Side-chain changes in an antibody Fv against a Pseudodesulfovibrio coil-containing protein

The starting design was an antibody Fv set against a mostly helical surface of a coil-containing protein from Pseudodesulfovibrio.

Target: MNENAKIRELEAQVKRLQKDCAEAYQAFGHLSYYFDDDECKDCEKILDNLAAAANGDPRPHDDLHPWPRGKLTYVPDDEE

Starting design: VH: QVQLVESGGGLVKPGGSLRLSCAASGFTFSGSRLSWVRQAPGKGLEWVGRIKYKAKGYTTDYAAPVKGRFTFSRDDSKNTLYLQMSSLKTEDTALYYCTTVEPLDYYNFTVKEYWGQGTLVTVSS VL: DIQMTQSPSSLSASVGDRVTITCRASQSIYPLLNWYQQKPGKAPKFLIYAASTLEGGVPSRFRGSGSGTDFTLTISSLQPEDFATYYCQQYKSTPRTFGQGTKVEIK

In silico complex, binder last:
Amino acid sequence: MNENAKIRELEAQVKRLQKDCAEAYQAFGHLSYYFDDDECKDCEKILDNLAAAANGDPRPHDDLHPWPRGKLTYVPDDEE
Amino acid sequence: QVQLVESGGGLVKPGGSLRLSCAASGFTFSGSRLSWVRQAPGKGLEWVGRIKYKAKGYTTDYAAPVKGRFTFSRDDSKNTLYLQMSSLKTEDTALYYCTTVEPLDYYNFTVKEYWGQGTLVTVSS
Amino acid sequence: DIQMTQSPSSLSASVGDRVTITCRASQSIYPLLNWYQQKPGKAPKFLIYAASTLEGGVPSRFRGSGSGTDFTLTISSLQPEDFATYYCQQYKSTPRTFGQGTKVEIK
């Protein structure tokens, strides 16, 4: 396989993941409307981590929560 | 249709007391955070405070200039928010708005916020 | 408390102009910022939340942007009904402080 073609594929994957993190950051901003700062001690750390990921920056907070070990799977709705 | 209607404003002397009401309809009042915002004549908006709902323990938070003098309460059976004001000062002169946000819709995360038209409080000798 | 500073305090513009209003927070508020429009004698109208999300029914000529400390409200082509005072408000922490307002006037 061509190394340049693989690099292009990985760069495209990184861009998709960065976009996912930016969209999660924004969605978290919507949900934060329903919480006051006394109700979510980890909200700032989560937002910092999402912003950093979206920008391709180093992760600022390593002490949040354990990473899930399993594979996350999508299960589509049953078709009629 | 969501409606918020403030009442109870009027003229009061410094040091006096006044109770404002906000009657609400058209949304789930008992699950909504409620706030007061005021606007002095010709001036900008100032957040006064908010009261949470039953599941959050009805907790309150107030802006520093009014803390200790203003008390929020709510009656979920009457869909009414109250603002009890005491030790009023001339700088409390303002149009007082109540505001609310509908409870979170678990099918989407859109925010819907509503405002009343305000009730005028004038604190003057 | 988080201080919100708007600029300019007022501006004059013609119908069709592009108008830009800025809001600066004294510390990071992430995207946790609202914009309101208020016409004389009326209650404020909720326009934008989470810095860039338009409330339903708000015309697409309104655009919010920014994150952290620097935020912008842009009206791409000013209409007669857009002459109003605009306020930003942060909701990262209580008190949920407002900016001082920006009055947009007809030239």

With each chain numbered sequentially, the heavy chain lay over target L31, Y33 and Y34 and paired basic side chains with D36, D38 and E39. The light chain followed the target helix from Y25 to Y33 and reached E44, L47 and D48. All structures and outcomes described here came from computation, not experiment.

Round 1. Heavy-chain K to G at position 112 was paired with light-chain Y to N at position 30. The lysine had grazed target Y34, while the tyrosine had packed against Y25, E44, L47 and D48 and hydrogen-bonded to D48. The pair was predicted to impair binding. No reliable pose emerged, but asparagine was probably too small to cover the same surface.

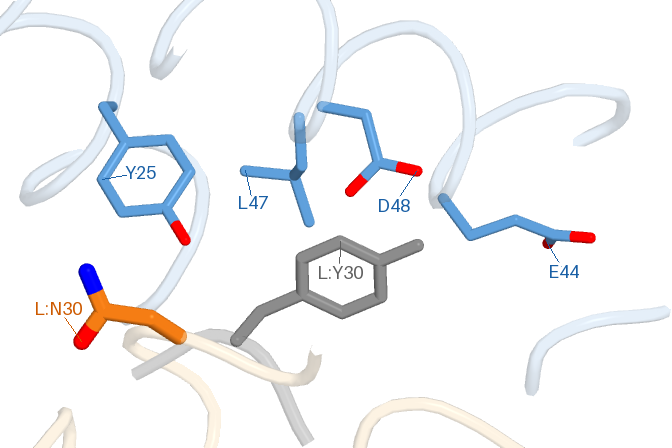
Light-chain Y to N at position 30 with target Y25, E44, L47 and D48, the old side chain gray, the new one orange and the target blue. Here and below, any dashes link polar atoms that lie close in one sampled model; the text counts only contacts that most of the models share.

Round 2. The light chain received S to E at position 52 and R to S at position 96. The serine had hydrogen-bonded to target Q26, and the arginine had engaged the Y33 backbone and D36. The modelled interface deteriorated, leaving the pose uncertain. Trading positive charge for negative may have suited this acidic site poorly.

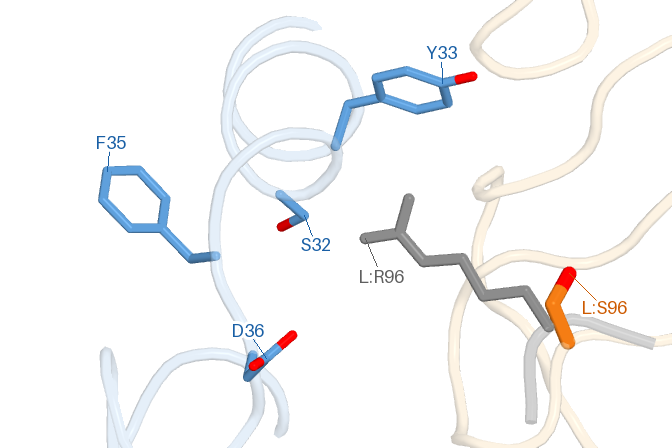
Light-chain R to S at position 96 with target S32, Y33, F35 and D36.

Round 3. Heavy-chain V to R at position 101 accompanied light-chain L to A at position 32 and S to K at position 52. The old residues had touched target Y33 and Y34, G29 and S32, and Q26, respectively. Binding was predicted to be greatly impaired. Without a dependable pose, the cause could not be traced.

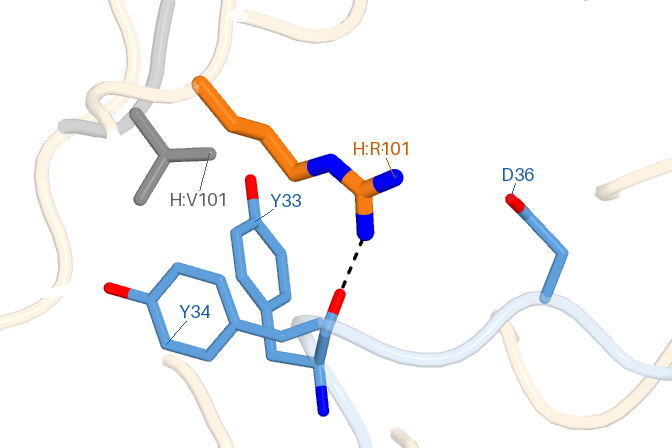
Heavy-chain V to R at position 101 with target Y33, Y34 and D36.

Round 4. Heavy-chain R to F at position 33 came with light-chain K to Y at position 92. The arginine had packed on target Y34, hydrogen-bonded to the Y33 and Y34 backbone and formed a salt bridge with D36; the lysine had formed one with E44. The modelled interface improved greatly, and both changes were kept. The phenylalanine lay against Y34, while the tyrosine packed on C40 and E44 and hydrogen-bonded to E44. Heavy-chain E102 and L104 gained backbone hydrogen bonds to Y34. Aromatic packing may have outweighed the lost salt bridges, though neither change was tested alone.

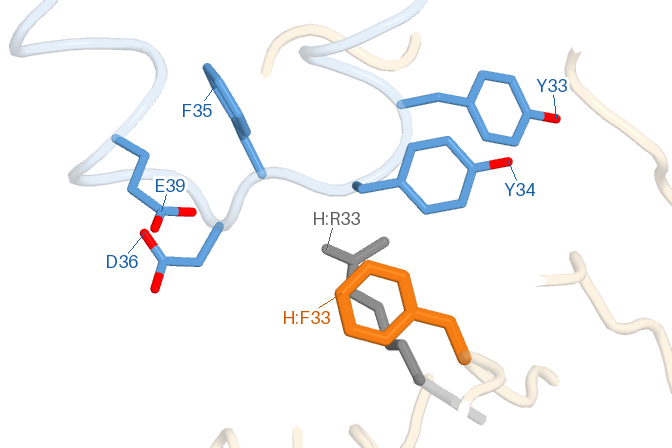
Heavy-chain R to F at position 33 with target Y33, Y34, F35, D36 and E39.

Round 5. Heavy-chain V to R at position 101 was combined with light-chain S to R at position 93. The valine had rested on target Y33 and Y34, and the serine had brushed D37. This was predicted to impair binding. Light-chain R93 formed a salt bridge with E44, but heavy-chain R101 held only Y33, and heavy-chain L104 and F109 lost backbone hydrogen bonds. The heavy-chain loop may have fitted less well in this setting.

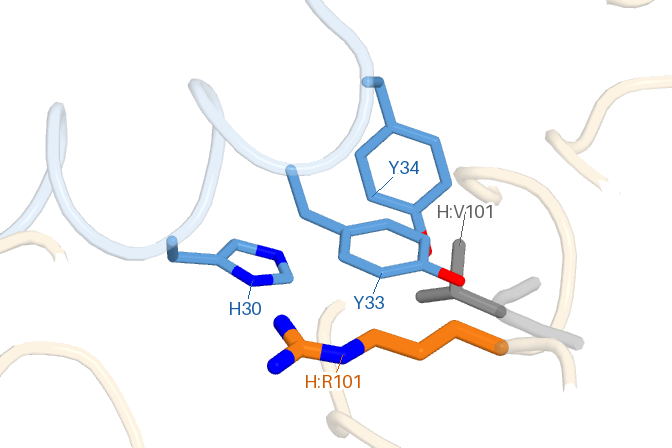
Heavy-chain V to R at position 101 with target H30, Y33 and Y34, the old binder overlaid on the new pose.

Round 6. Heavy-chain V to R at position 101, again at target Y33 and Y34, was tried with light-chain P to T at position 31, where proline had packed on Y25. The modelled interface deteriorated sharply. No pose could be trusted, although losing proline might have loosened the light-chain loop.

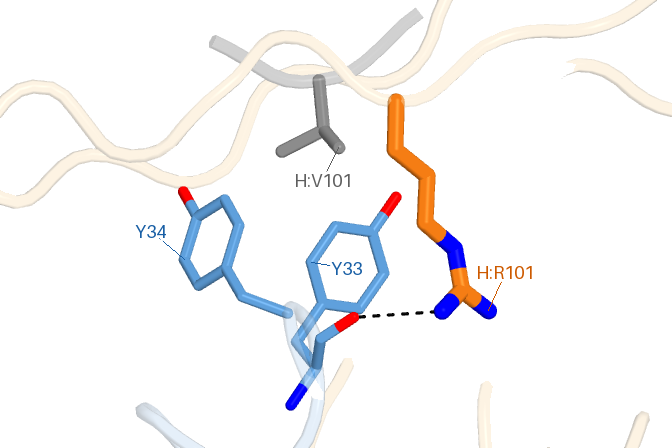
Heavy-chain V to R at position 101 with target Y33 and Y34.

Round 7. The changes were heavy-chain F to E at position 33 and light-chain T to D at position 94. The phenylalanine had packed on target Y34, and the threonine had packed on and hydrogen-bonded to D37. They were predicted to impair binding severely. The glutamate found no stable contact, and the aspartate kept a backbone hydrogen bond but placed its charge beside D37. Repulsion and lost packing probably both contributed.

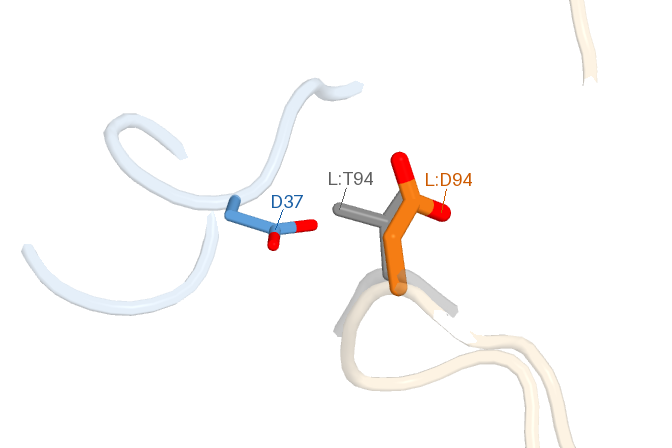
Light-chain T to D at position 94 with target D37.

Round 8. The light chain took Y to H at position 30 and A to Q at position 50. The tyrosine had spanned target Y25, E44, L47 and D48; the alanine had lain on G29, its backbone bonded to Q26. A large deterioration of the modelled interface followed. Histidine hydrogen-bonded to E44 and D48 but left Y25 and L47. Glutamine bonded to the Y25 and G29 backbone, yet light-chain L32 and S52 lost contacts, suggesting crowding against the helix.

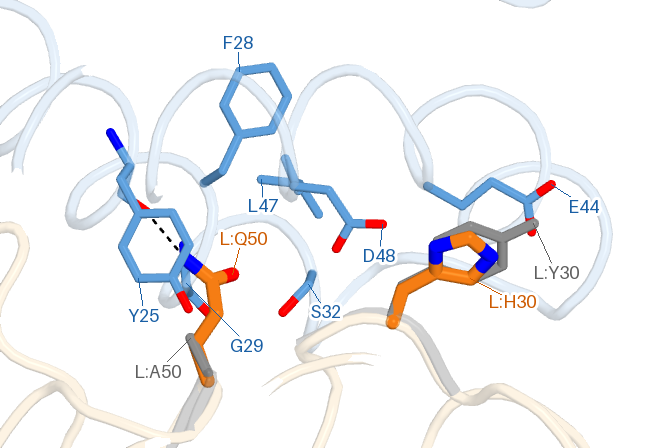
Light-chain Y to H at position 30 and A to Q at position 50 with target Y25, F28, G29, S32, E44, L47 and D48, the old binder overlaid on the new pose.

Round 9. Heavy-chain V to R at position 101 and L to P at position 104 joined light-chain P to T at position 31. The valine had touched target Y33 and Y34, the leucine Y34, and the proline Y25. The set was predicted to impair binding greatly. Threonine still packed on Y25, but arginine engaged only Y33. The new proline, lacking an amide hydrogen, packed on Y34 without the leucine's backbone hydrogen bond. Heavy-chain F33 and E102 also lost contacts with Y34, so a poorer hold there was a plausible cause.

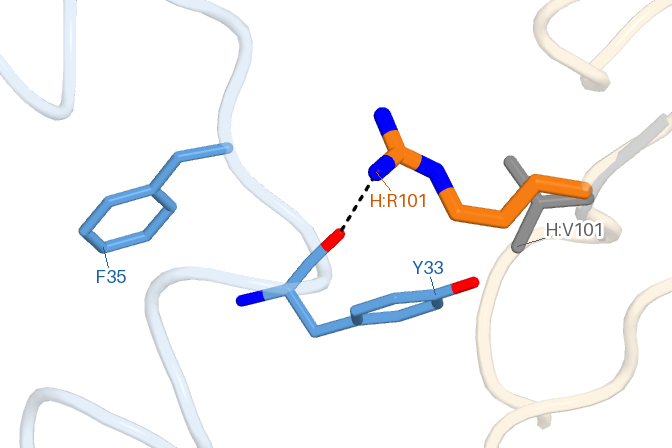
Heavy-chain V to R at position 101 with target Y33 and F35, the old binder overlaid on the new pose.

Round 10. Heavy-chain P to L at position 103 was made with light-chain Y to F at position 30 and S to N at position 52. The proline had skimmed target Y34, and the tyrosine and serine had hydrogen-bonded to D48 and Q26. The modelled interface deteriorated. Leucine packed on Y34 and asparagine retained Q26, but phenylalanine, with no hydroxyl, lost D48. That loss, or the loss of heavy-chain backbone bonds to Y34, may have been responsible.

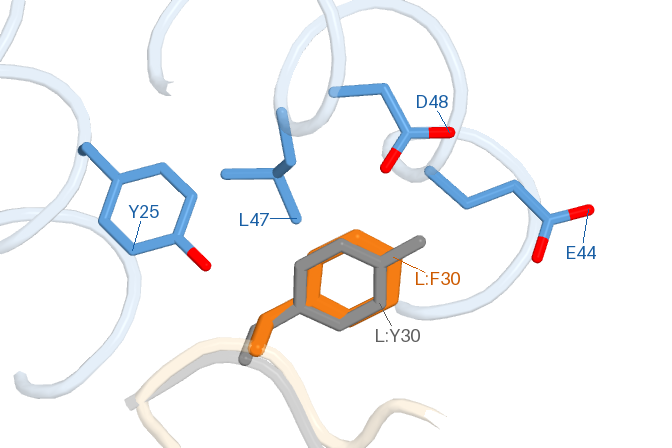
Light-chain Y to F at position 30 with target Y25, E44, L47 and D48.

Round 11. The light chain received Y to D at position 30, T to G at position 53 and Y to F at position 91. Besides packing on the target, the old residues had hydrogen-bonded to D48, H30 and the G29 backbone, respectively. Binding was predicted to be heavily impaired, and the pose was unresolved. Aspartate near E44 and D48, along with the loss of hydroxyl groups, offered a possible explanation.

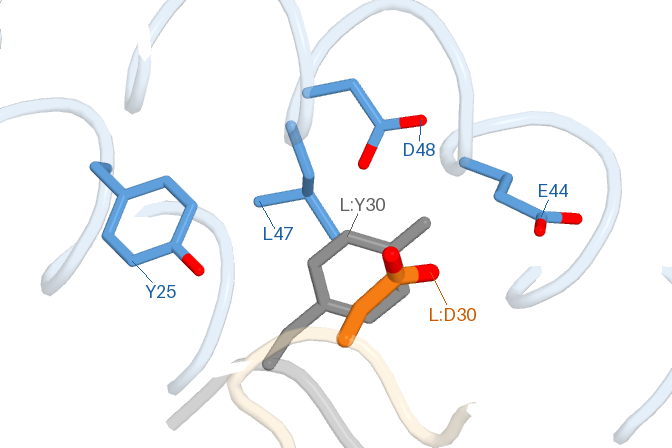
Light-chain Y to D at position 30 with target Y25, E44, L47 and D48.

Round 12. The heavy chain took F to R at position 33 and F to I at position 109. The first ring had packed on target Y34, the second on A27, H30 and L31. The modelled interface deteriorated relative to the best design so far. Arginine bonded to the Y33 backbone, while isoleucine scarcely reached H30. Reduced aromatic packing at either position could account for this.

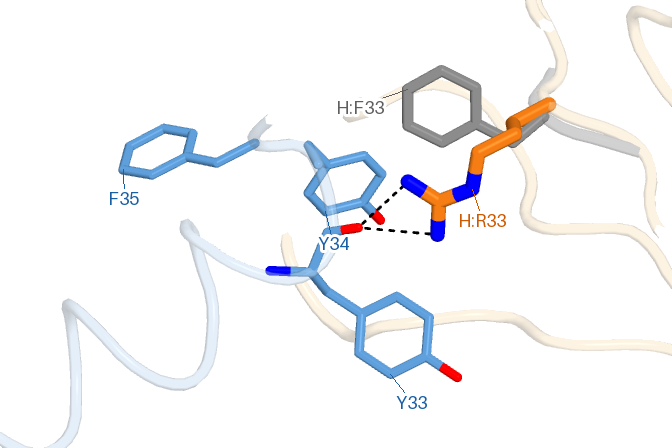
Heavy-chain F to R at position 33 with target Y33, Y34 and F35, the old binder overlaid on the new pose.

Round 13. Heavy-chain V to R at position 101 was combined with light-chain L to A at position 32 and S to R at position 93. The valine had packed on target Y33 and Y34, the leucine on F28, G29 and S32, and the serine had brushed D37. The combination was predicted to improve binding and was carried forward. Heavy-chain R101 packed on Y33, while light-chain A32 and R93 made only glancing contacts. Elsewhere, heavy-chain F33 gained packing on target Y33, and heavy-chain Y53 bonded to the Y34 backbone. Only the alanine distinguished this design from round 5, so its smaller size may have let the Fv settle differently. Round 3 showed that it did not guarantee a gain in other settings.

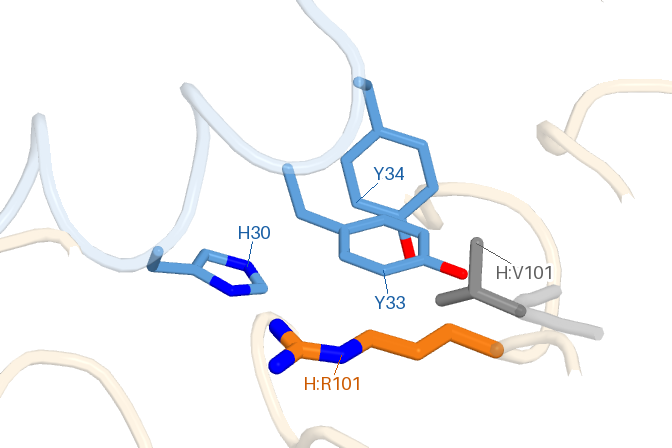
Heavy-chain V to R at position 101 with target H30, Y33 and Y34.

Round 14. Heavy-chain T to G at position 100 and L to M at position 104 accompanied light-chain S to G at position 52. The threonine had grazed target Y33, the leucine had packed on L31 and Y34, and the serine had bonded to Q26. These changes were predicted to impair binding. Methionine preserved the packing and added a backbone bond to Y34, but the glycines made little or no contact. Losing the Q26 bond, or added loop flexibility, may have been the cost.

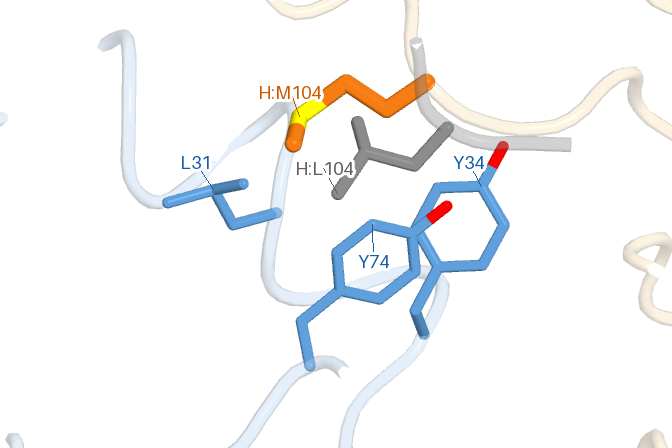
Heavy-chain L to M at position 104 with target L31, Y34 and Y74, the old binder overlaid on the new pose.

Round 15. Heavy-chain K to R at position 52 came with light-chain Y to F at position 92 and T to L at position 94. The lysine had barely reached target D36; the tyrosine had hydrogen-bonded to C40 and E44, and the threonine to D37. The modelled interface deteriorated. Arginine formed salt bridges with D36 and E39, and both light-chain replacements still packed. Their side-chain hydrogen bonds were gone, however, which probably offset the gain.

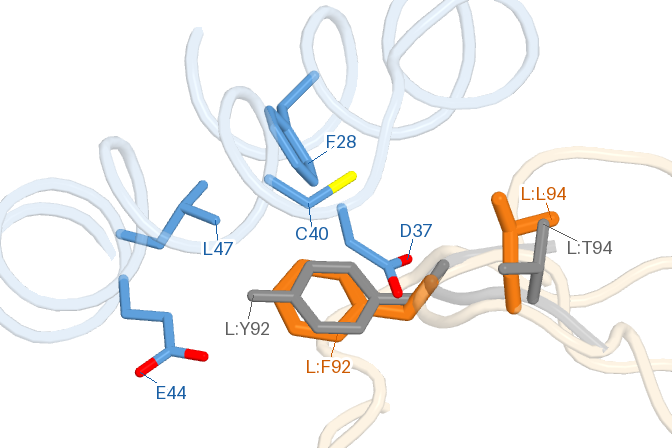
Light-chain Y to F at position 92 and T to L at position 94 with target F28, D37, C40, E44 and L47, the old binder overlaid on the new pose.

The best design overall came from round 13. It carried heavy-chain F33 and R101 and light-chain A32, Y92 and R93, and was predicted to bind far better than the start, with a confidently modelled interface.

Final design: VH: QVQLVESGGGLVKPGGSLRLSCAASGFTFSGSFLSWVRQAPGKGLEWVGRIKYKAKGYTTDYAAPVKGRFTFSRDDSKNTLYLQMSSLKTEDTALYYCTTREPLDYYNFTVKEYWGQGTLVTVSS VL: DIQMTQSPSSLSASVGDRVTITCRASQSIYPALNWYQQKPGKAPKFLIYAASTLEGGVPSRFRGSGSGTDFTLTISSLQPEDFATYYCQQYYRTPRTFGQGTKVEIK

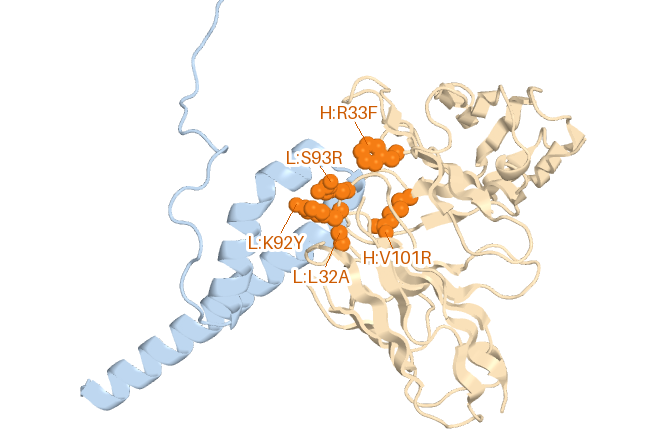
The final complex, with the target pale blue, the binder pale orange and side chains differing from the start as orange spheres.

Because changes came in groups, most preferences remained inferences. The predictions favored covering target Y33 and Y34 with an aromatic ring at heavy-chain position 33, supported by a nonpolar side chain at 104 and a ring at 109 against H30. In the light chain they favored residues that both packed and hydrogen-bonded: tyrosine at 30 for target Y25, L47 and D48, at 91 for G29 to Y33, and at 92 for F28, C40 and E44, with threonine at 94 for D37. Small light-chain residues at 50 and 52 suited the helix face, as did alanine at 32 alongside the two new arginines. Heavy-chain R50 and K56 complemented the acidic D36, D37 and E39, and light-chain R96 held the target backbone, although extra salt bridges did not ensure improvement. The predictions disfavored designs that placed acids near the target's acids, removed hydrogen-bonding hydroxyls, or replaced the prolines at light-chain 31 and heavy-chain 103.